Interviewer: The binder covers a patch of the glycine cleavage system H protein from Spirochaetota, made of strands, loops and part of a helix.

The target sequence is: MGSLHFSRDHAWVRIEGSRAVVGISEFARSELGEVSYVELPPAGRRVARGEVVCSIDSLKSASDIYAPLSGTVAEANSRLAGEAGCALVNDDPQGEGWLFALDLEDPSELGELLDPEGYRRYLEEG

The starting binder, an 80-residue minibinder, is: SLRYKLSREDFERLRSGGRGRVQLEADPSRVYPRAFLERRKGKLYLYVPKSRTFFTLYRVIAIEPADDPDYVLVEVEDLQ

Predicted starting complex, target first:
């Protein structure tokens, strides 16, 4: 429960009551290198699991961020605004560098996510 | 330079500084076939997928019509 869940698209999820806080895994951050641009979703946007919600760029790489769960964007991390905000993603991607929070539409979708050990095994396979 | 199928409308939008992702013709020979162009902070980038999740970015320094009017030539900068 206090641990993170992970999608196969390298998003992490932390459940906080009826909300899910979402960011990128340390693996995704490492694959991107130093993040220099984050485009965040507006509050109120409904997303389906697997839909692209936002994107992240570094100098040489980028990632689309797929919704790990269906829901409505409750808020995006306002501290990521501006160039200085990318430091939060770079320094603490699985904590202070969170991207957005969802009000969940279907909590049963959590069963599709990997726990930390499952995610570790997934990374090793691939 | 790289050659991509792109509608005249999308080409003109990109040239005029328009924003938004412009999907390029899928390459069915690749596992991850869809590249796109998108302008970020005033600069145009080509996003070439390298996996399900990740893209390689190329800074676009020129985009010009090809001899075939359905195609454009994309010239990129090496970001290395």
């Amino acid at each position: 429960m206090g641990s993170l869940h992970f999608s196969r698209d390298h998003a992490w999820v932390r459940i906080e009551g009826s909300r899910a806080v979402v960011g990128i895994s340390e693996f995704a951050r490492s694959e991107l290198g130093e993040v220099s641009y984050v485009e965040l979703p507006p509050a109120g946007r409904r997303v389906a699991r697997g839909e692209v919600v936002c994107s992240i760029d570094s100098l040489k790489s980028a990632s689309d961020i797929y919704a790990p769960l269906s829901g409505t964007v409750a808020e995006a991390n306002s501290r990521l605004a501006g160039e200085a905000g990318c430091a939060l993603v770079n320094d603490d991607p699985q904590g202070e560098g969170w991207l957005f929070a969802l009000d969940l539409e279907d909590p049963s979708e959590l069963g599709e996510l990997l726990d930390p050990e499952g995610y570790r095994r997934y990374l090793e396979e691939g | 330079s790289l050659r991509y199928k792109l509608s005249r409308e999308d080409f003109e939008r990109l040239r005029s500084g328009g924003r938004g992702r412009v999907q390029l013709e899928a390459d069915p020979s690749r596992v991850y076939p869809r590249a796109f162009l998108e302008r970020r902070k005033g600069k145009l980038y080509l996003y070439v997928p390298k996996s399900r999740t990740f893209f390689t970015l190329y800074r676009v320094i020129a985009i010009e019509p090809a001899d075939d009017p359905d195609y454009v030539l994309v010239e990129v900068e090496d970001l290395q």

What is that surface like?

Designer: It centres on the target stretch from Lys60 to Asp64, which pairs backbone to backbone with the binder's sixth strand and the loop before it. Beside this, target His10, Phe27, Ala28, Glu31, Leu32 and Ser63 form a pocket around binder Phe54. Target Asp9, Glu39, Asp57 and Asp64 make the patch acidic. All the structures and outcomes I describe are computed predictions, plausible but unconfirmed by measurement.

Interviewer: Would the binder edit Phe54Trp strengthen its grip on the target?

Designer: No, the predicted grip is far weaker. Phenylalanine fills the pocket from the sixth strand, whereas with tryptophan the binder cannot be placed reliably. The double ring is probably too large, so Phe54 stays.

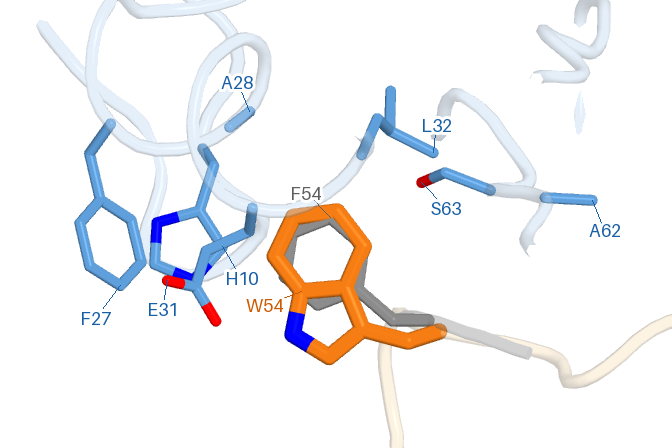
Phe54Trp, with the old side chain gray, the new one orange, and target residues including His10, Phe27 and Leu32 blue. Each close-up shows one of several predicted models, with close polar atoms joined by dashes; the discussion ignores those that don't recur across predictions.

Interviewer: What happens to binding in the Arg21Glu design?

Designer: It likely goes down. Binder Arg21, in a loop, forms a salt bridge with target Asp64, and the glutamate version has no dependable docking position. Replacing attraction with repulsion could explain that, and the edit is dropped.

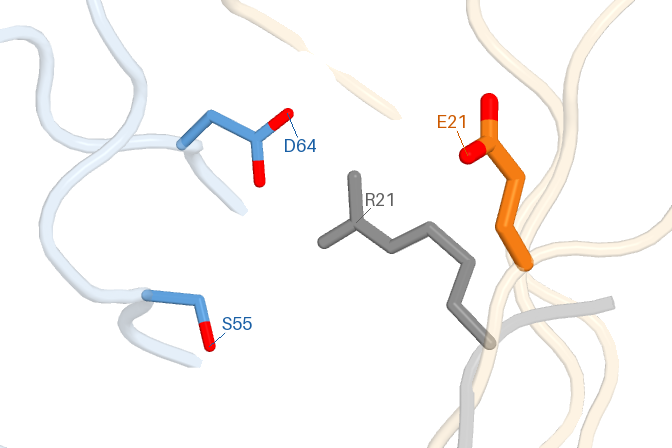
Arg21Glu laid onto the earlier design's pose, with target Ser55 and Asp64.

Interviewer: How should Lys50Met rank against the best design so far?

Designer: About level in predicted binding. This loop lysine only grazes target Glu31 and Ser61, and methionine finds no lasting partner. Binder Leu57 loses contact with target Asp57, and binder Gln80 with target Lys60, at little apparent cost. Lys50 stays.

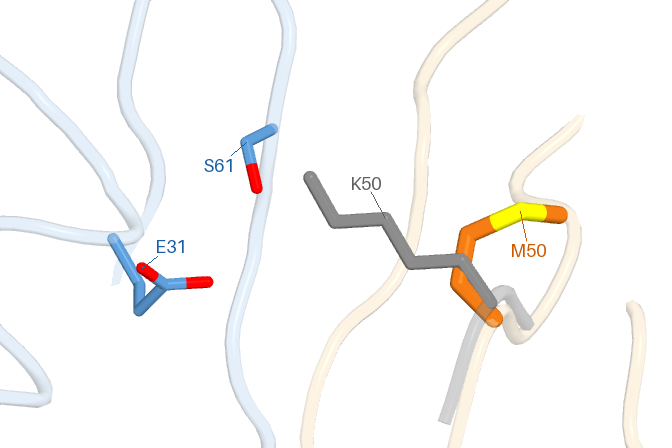
Lys50Met, with target Glu31 and Ser61.

Interviewer: Would Leu57Tyr tighten the grip?

Designer: No, it is predicted to loosen it. On the sixth strand, binder Leu57 rests against target Asp57, Ser61 and Ala62 while its backbone pairs with target Lys60. Tyrosine leaves the binding arrangement uncertain, perhaps because its ring crowds the paired strands. It is not kept.

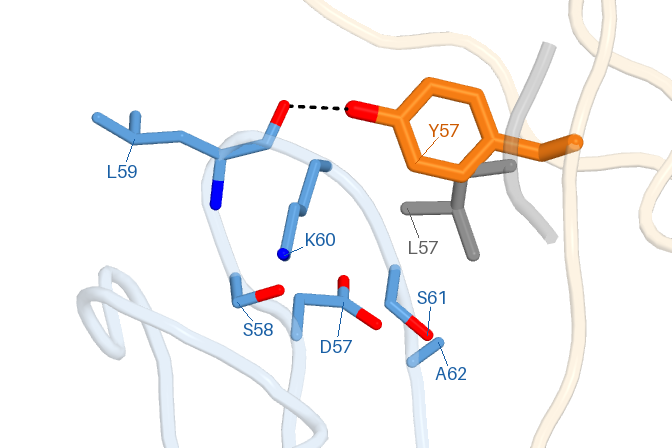
Leu57Tyr, with the target stretch from Asp57 to Ala62.

Interviewer: What happens to binding with Phe55Leu?

Designer: It likely falls sharply. Binder Phe55, on the same strand, hydrogen-bonds through its backbone to target Ser61 and Ala62 and lies against Ala62 and Asp64. With leucine, no convincing complex emerges. Leucine offers the same backbone, which suggests the ring matters, and Phe55 stays.

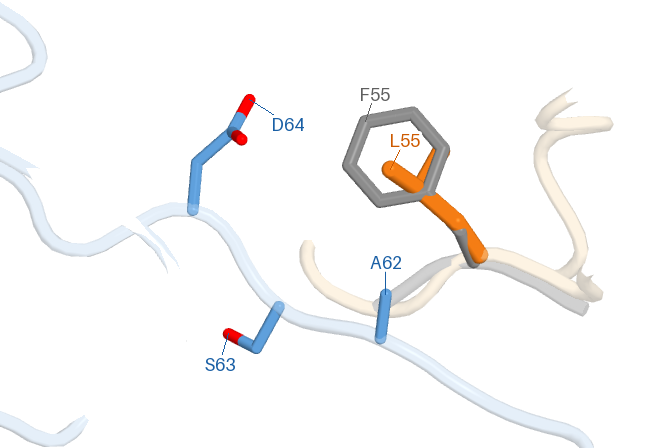
Phe55Leu, with target Ala62, Ser63 and Asp64.

Interviewer: Where does Thr53Asn rank?

Designer: Level with the best design so far, as modelled. Both loop residues make backbone hydrogen bonds to target Ser63 and Asp64. Asparagine trades threonine's contact with target His10 for one with Tyr66 and a hydrogen bond to the Asp9 backbone. Meanwhile binder Phe54 loses target Phe27, and binder Gln80 loses target Lys60. The changes seem to cancel, so Thr53 stays.

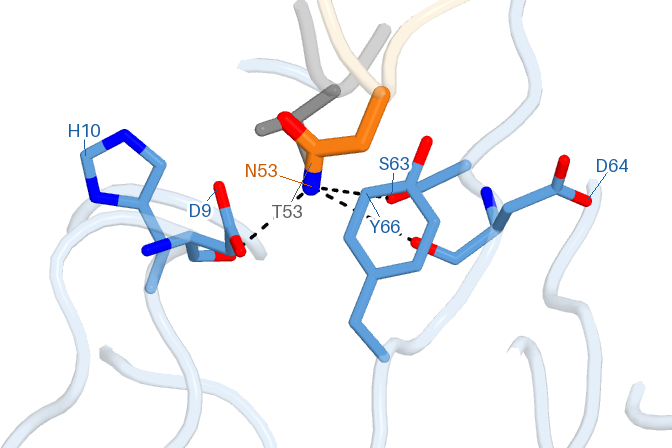
Thr53Asn, with target Asp9, His10, Asp64 and Tyr66.

Interviewer: Would Thr53Asp strengthen the hold?

Designer: No, the computed hold is much weaker. Where threonine sits against target His10, aspartate leaves the binder without a trustworthy placement. Since the similarly sized asparagine is tolerated, the likely trouble is negative charge near target Asp9 and Asp64. The edit is dropped.

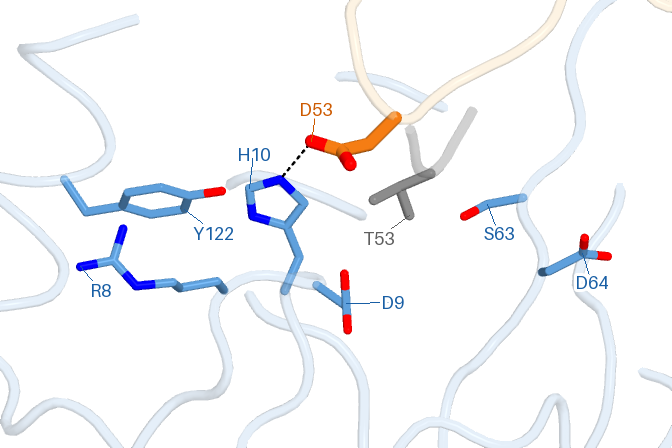
Thr53Asp, with target Asp9, His10, Ser63 and Asp64.

Interviewer: What does Leu57Ile do to binding?

Designer: It likely goes up, and this becomes the best design so far. Isoleucine keeps the backbone bond to target Lys60 and the contacts with Ser61 and Ala62, and leans on Lys60 instead of Asp57. Binder Arg40, Tyr47 and Gln80 lose their packing against target Tyr37, Asp57 and Lys60, respectively, so contacts alone don't explain the gain. Isoleucine branches near the backbone, which suits strands and may steady this one.

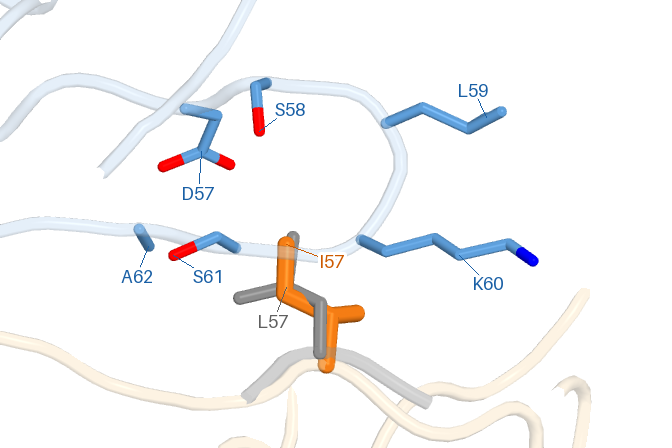
Leu57Ile, with target Asp57, Lys60, Ser61 and Ala62.

Interviewer: How does Arg19Met rank against that design?

Designer: Far below it in predicted binding. In the Ile57 design, binder Arg19 reaches from a loop to form a salt bridge with target Asp64. Methionine holds on to nothing, and a new backbone hydrogen bond from binder Gln80 to target Lys60 apparently cannot compensate. Arg19 stays.

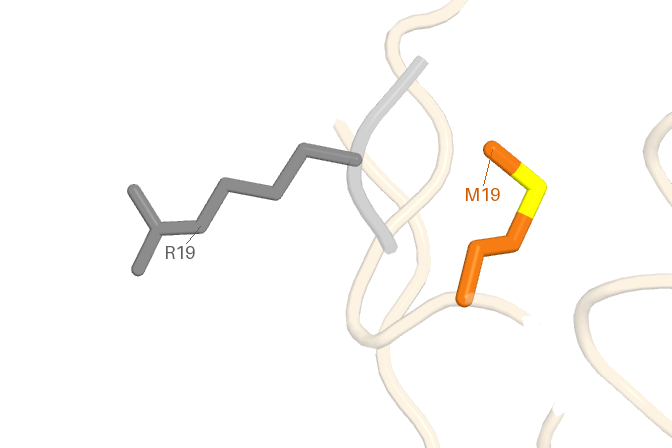
Arg19Met, with the old binder laid onto the new pose and no target residue near enough to draw.

Interviewer: Would Leu79Ser improve the grip?

Designer: No, predicted binding stays roughly where it is. Binder Leu79, in the terminal loop, lies against target Lys60 and hydrogen-bonds to it through the backbone, while serine only brushes it. Those contacts seem to contribute little, and the edit is not carried forward.

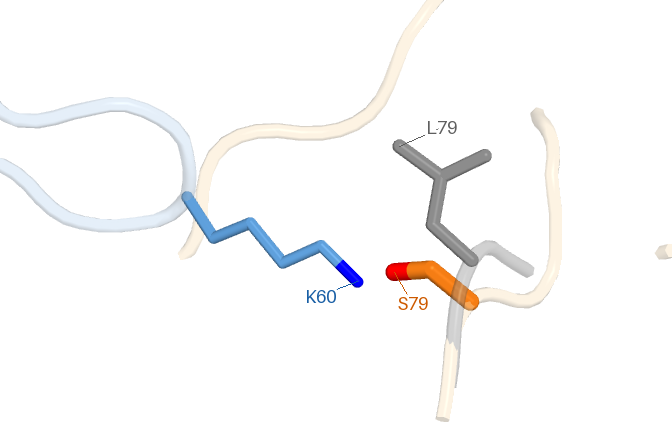
Leu79Ser, with target Lys60.

Interviewer: What happens to binding with Thr53His?

Designer: It likely goes down. Histidine retains threonine's contacts with target His10 and Asp64, adds hydrogen bonds to Asp9 and Ser63, and presses against Asp9 and Tyr66. However, binder Arg52 loses its packing against target Asp9. The bulkier ring may disturb its neighbour, so added contacts need not help. Thr53 stays.

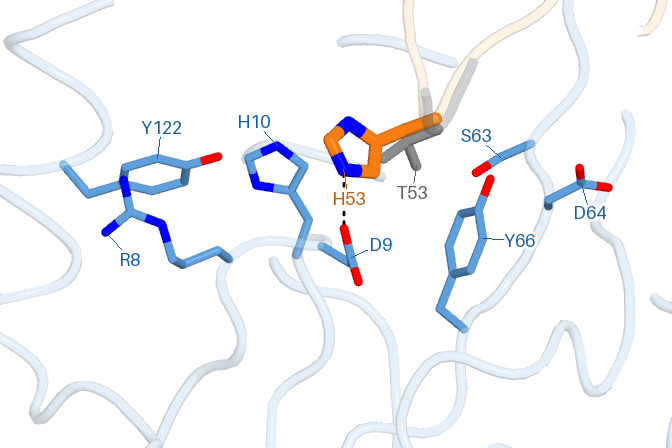
Thr53His, with target Asp9, His10, Asp64 and Tyr66.

Interviewer: How should Ile57Val be ranked?

Designer: Far below the best design so far, by prediction. Valine makes the same contacts with target Lys60, Ser61 and Ala62, so these don't explain the drop, though binder Arg34 loses a salt bridge to target Asp64. Valine also branches near the backbone, so branching alone seems insufficient, and isoleucine's extra carbon may matter. Ile57 stays.

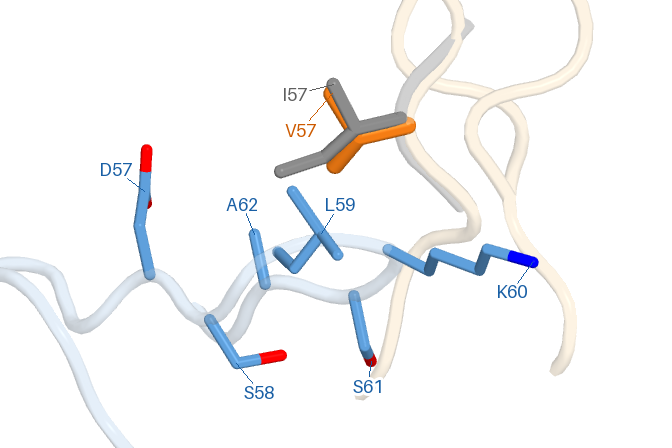
Ile57Val, with target Lys60, Ser61 and Ala62.

Interviewer: Would Glu38Arg strengthen the grip?

Designer: Yes, it is predicted to, and it is carried forward. Binder Glu38, on the fourth strand, has no stable partner, and in the starting design it lies near the like-charged target Glu39. Arginine forms salt bridges with target Glu39 and Asp57 and a hydrogen bond to Ser55, while binder Tyr47 settles back against target Asp57. Positive charge appears to suit this acidic corner.

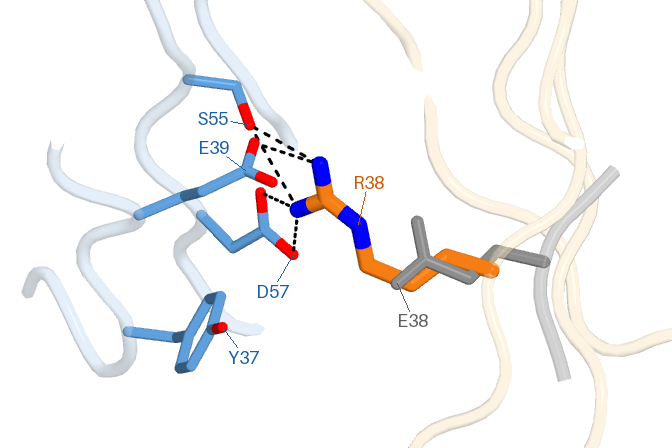
Glu38Arg, with target Tyr37, Glu39, Ser55 and Asp57.

Interviewer: What becomes of binding with Phe54Tyr?

Designer: It likely drops a long way. Tyrosine still meets target Leu32 and Ser63 but loses His10, Ala28 and Glu31. Binder Arg52 also stops packing against target Asp9, and binder Phe55 loses its backbone bond to target Ser61. The pocket seems unable to accommodate even an added hydroxyl, so Phe54 stays.

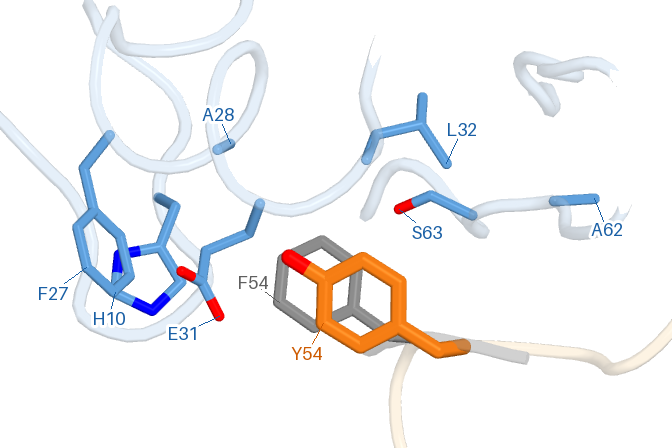
Phe54Tyr, with target His10, Ala28, Glu31, Leu32 and Ser63.

Interviewer: Where does Arg38Tyr rank?

Designer: Far below the best design so far in modelled binding. The salt bridges to target Glu39 and Asp57 and the bond to Ser55 vanish, leaving a glancing contact with Tyr37. That suggests arginine's charge matters more than its bulk, and Arg38 stays.

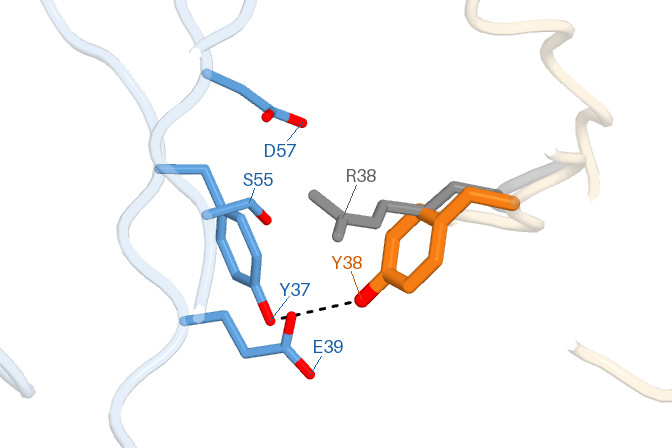
Arg38Tyr, with target Tyr37, Glu39, Ser55 and Asp57.

Interviewer: Would Phe55His give a firmer hold?

Designer: No, the expected hold is weaker. Histidine preserves the backbone bonds to target Ser61 and Ala62 but no longer lies against Ala62 and Asp64, and binder Arg34 loses its salt bridge to target Asp64. A smaller, more polar ring probably covers this surface less well. Phe55 stays.

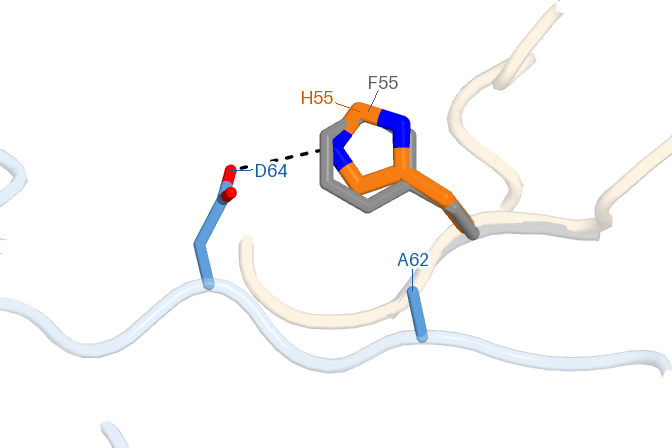
Phe55His, with target Ala62 and Asp64.

Interviewer: What happens to binding in the Phe36Tyr design?

Designer: It likely goes up, and the edit is kept. Neither residue at this fourth-strand position makes lasting contact with the target, although binder Lys50 gains a hydrogen bond to target Ser61. The effect may be indirect, and the contacts don't show how it arises.

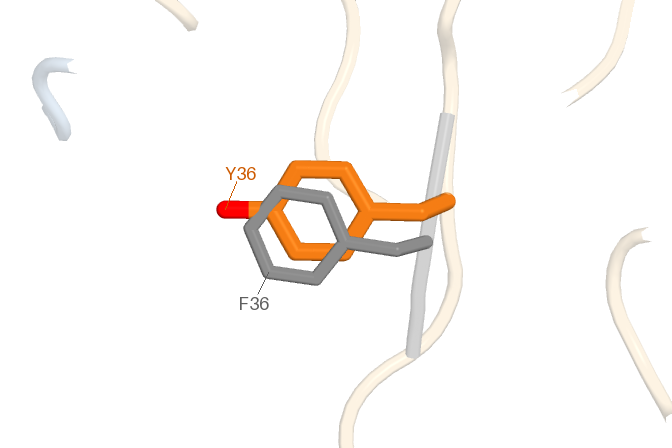
Phe36Tyr, with no target residue near enough to draw.

Interviewer: Which design comes out best overall?

Designer: The one combining Leu57Ile, Glu38Arg and Phe36Tyr. It is predicted to bind far better than the starting design, and its interface is modelled with confidence.

Its sequence is: SLRYKLSREDFERLRSGGRGRVQLEADPSRVYPRAYLRRRKGKLYLYVPKSRTFFTIYRVIAIEPADDPDYVLVEVEDLQ

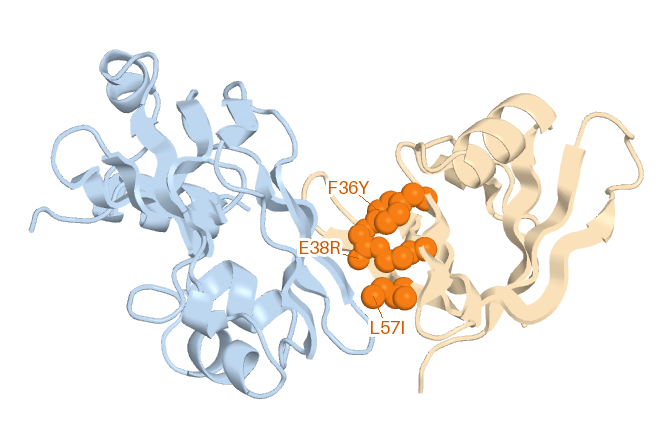
The whole final complex, with the target pale blue, the binder pale orange, and side chains that differ from the start as orange spheres.

Interviewer: So what does this target want from a binder?

Designer: The predictions favor backbone pairing along target Lys60 to Asp64, supported by closely fitted side chains. On the binder, that means phenylalanine at 54 for the pocket, phenylalanine at 55 over target Ala62 and Asp64, isoleucine at 57, and a small neutral residue, threonine or asparagine, at 53.

Around that core they favor positive charge: binder Arg38 facing target Glu39 and Asp57, binder Arg19 and Arg34 facing target Asp64, and binder Arg52 facing target Asp9, though Arg34 and Arg52 are supported only by their contacts. Tyrosine is preferred at binder position 36, while 50 and 79 each tolerate the substitution tried.

The predictions argue against acidic residues at binder positions 21, 38 and 53, removing the charge at 19 or 38, enlarging the ring at 54, leucine or histidine at 55, and either bulky tyrosine or shorter valine at 57.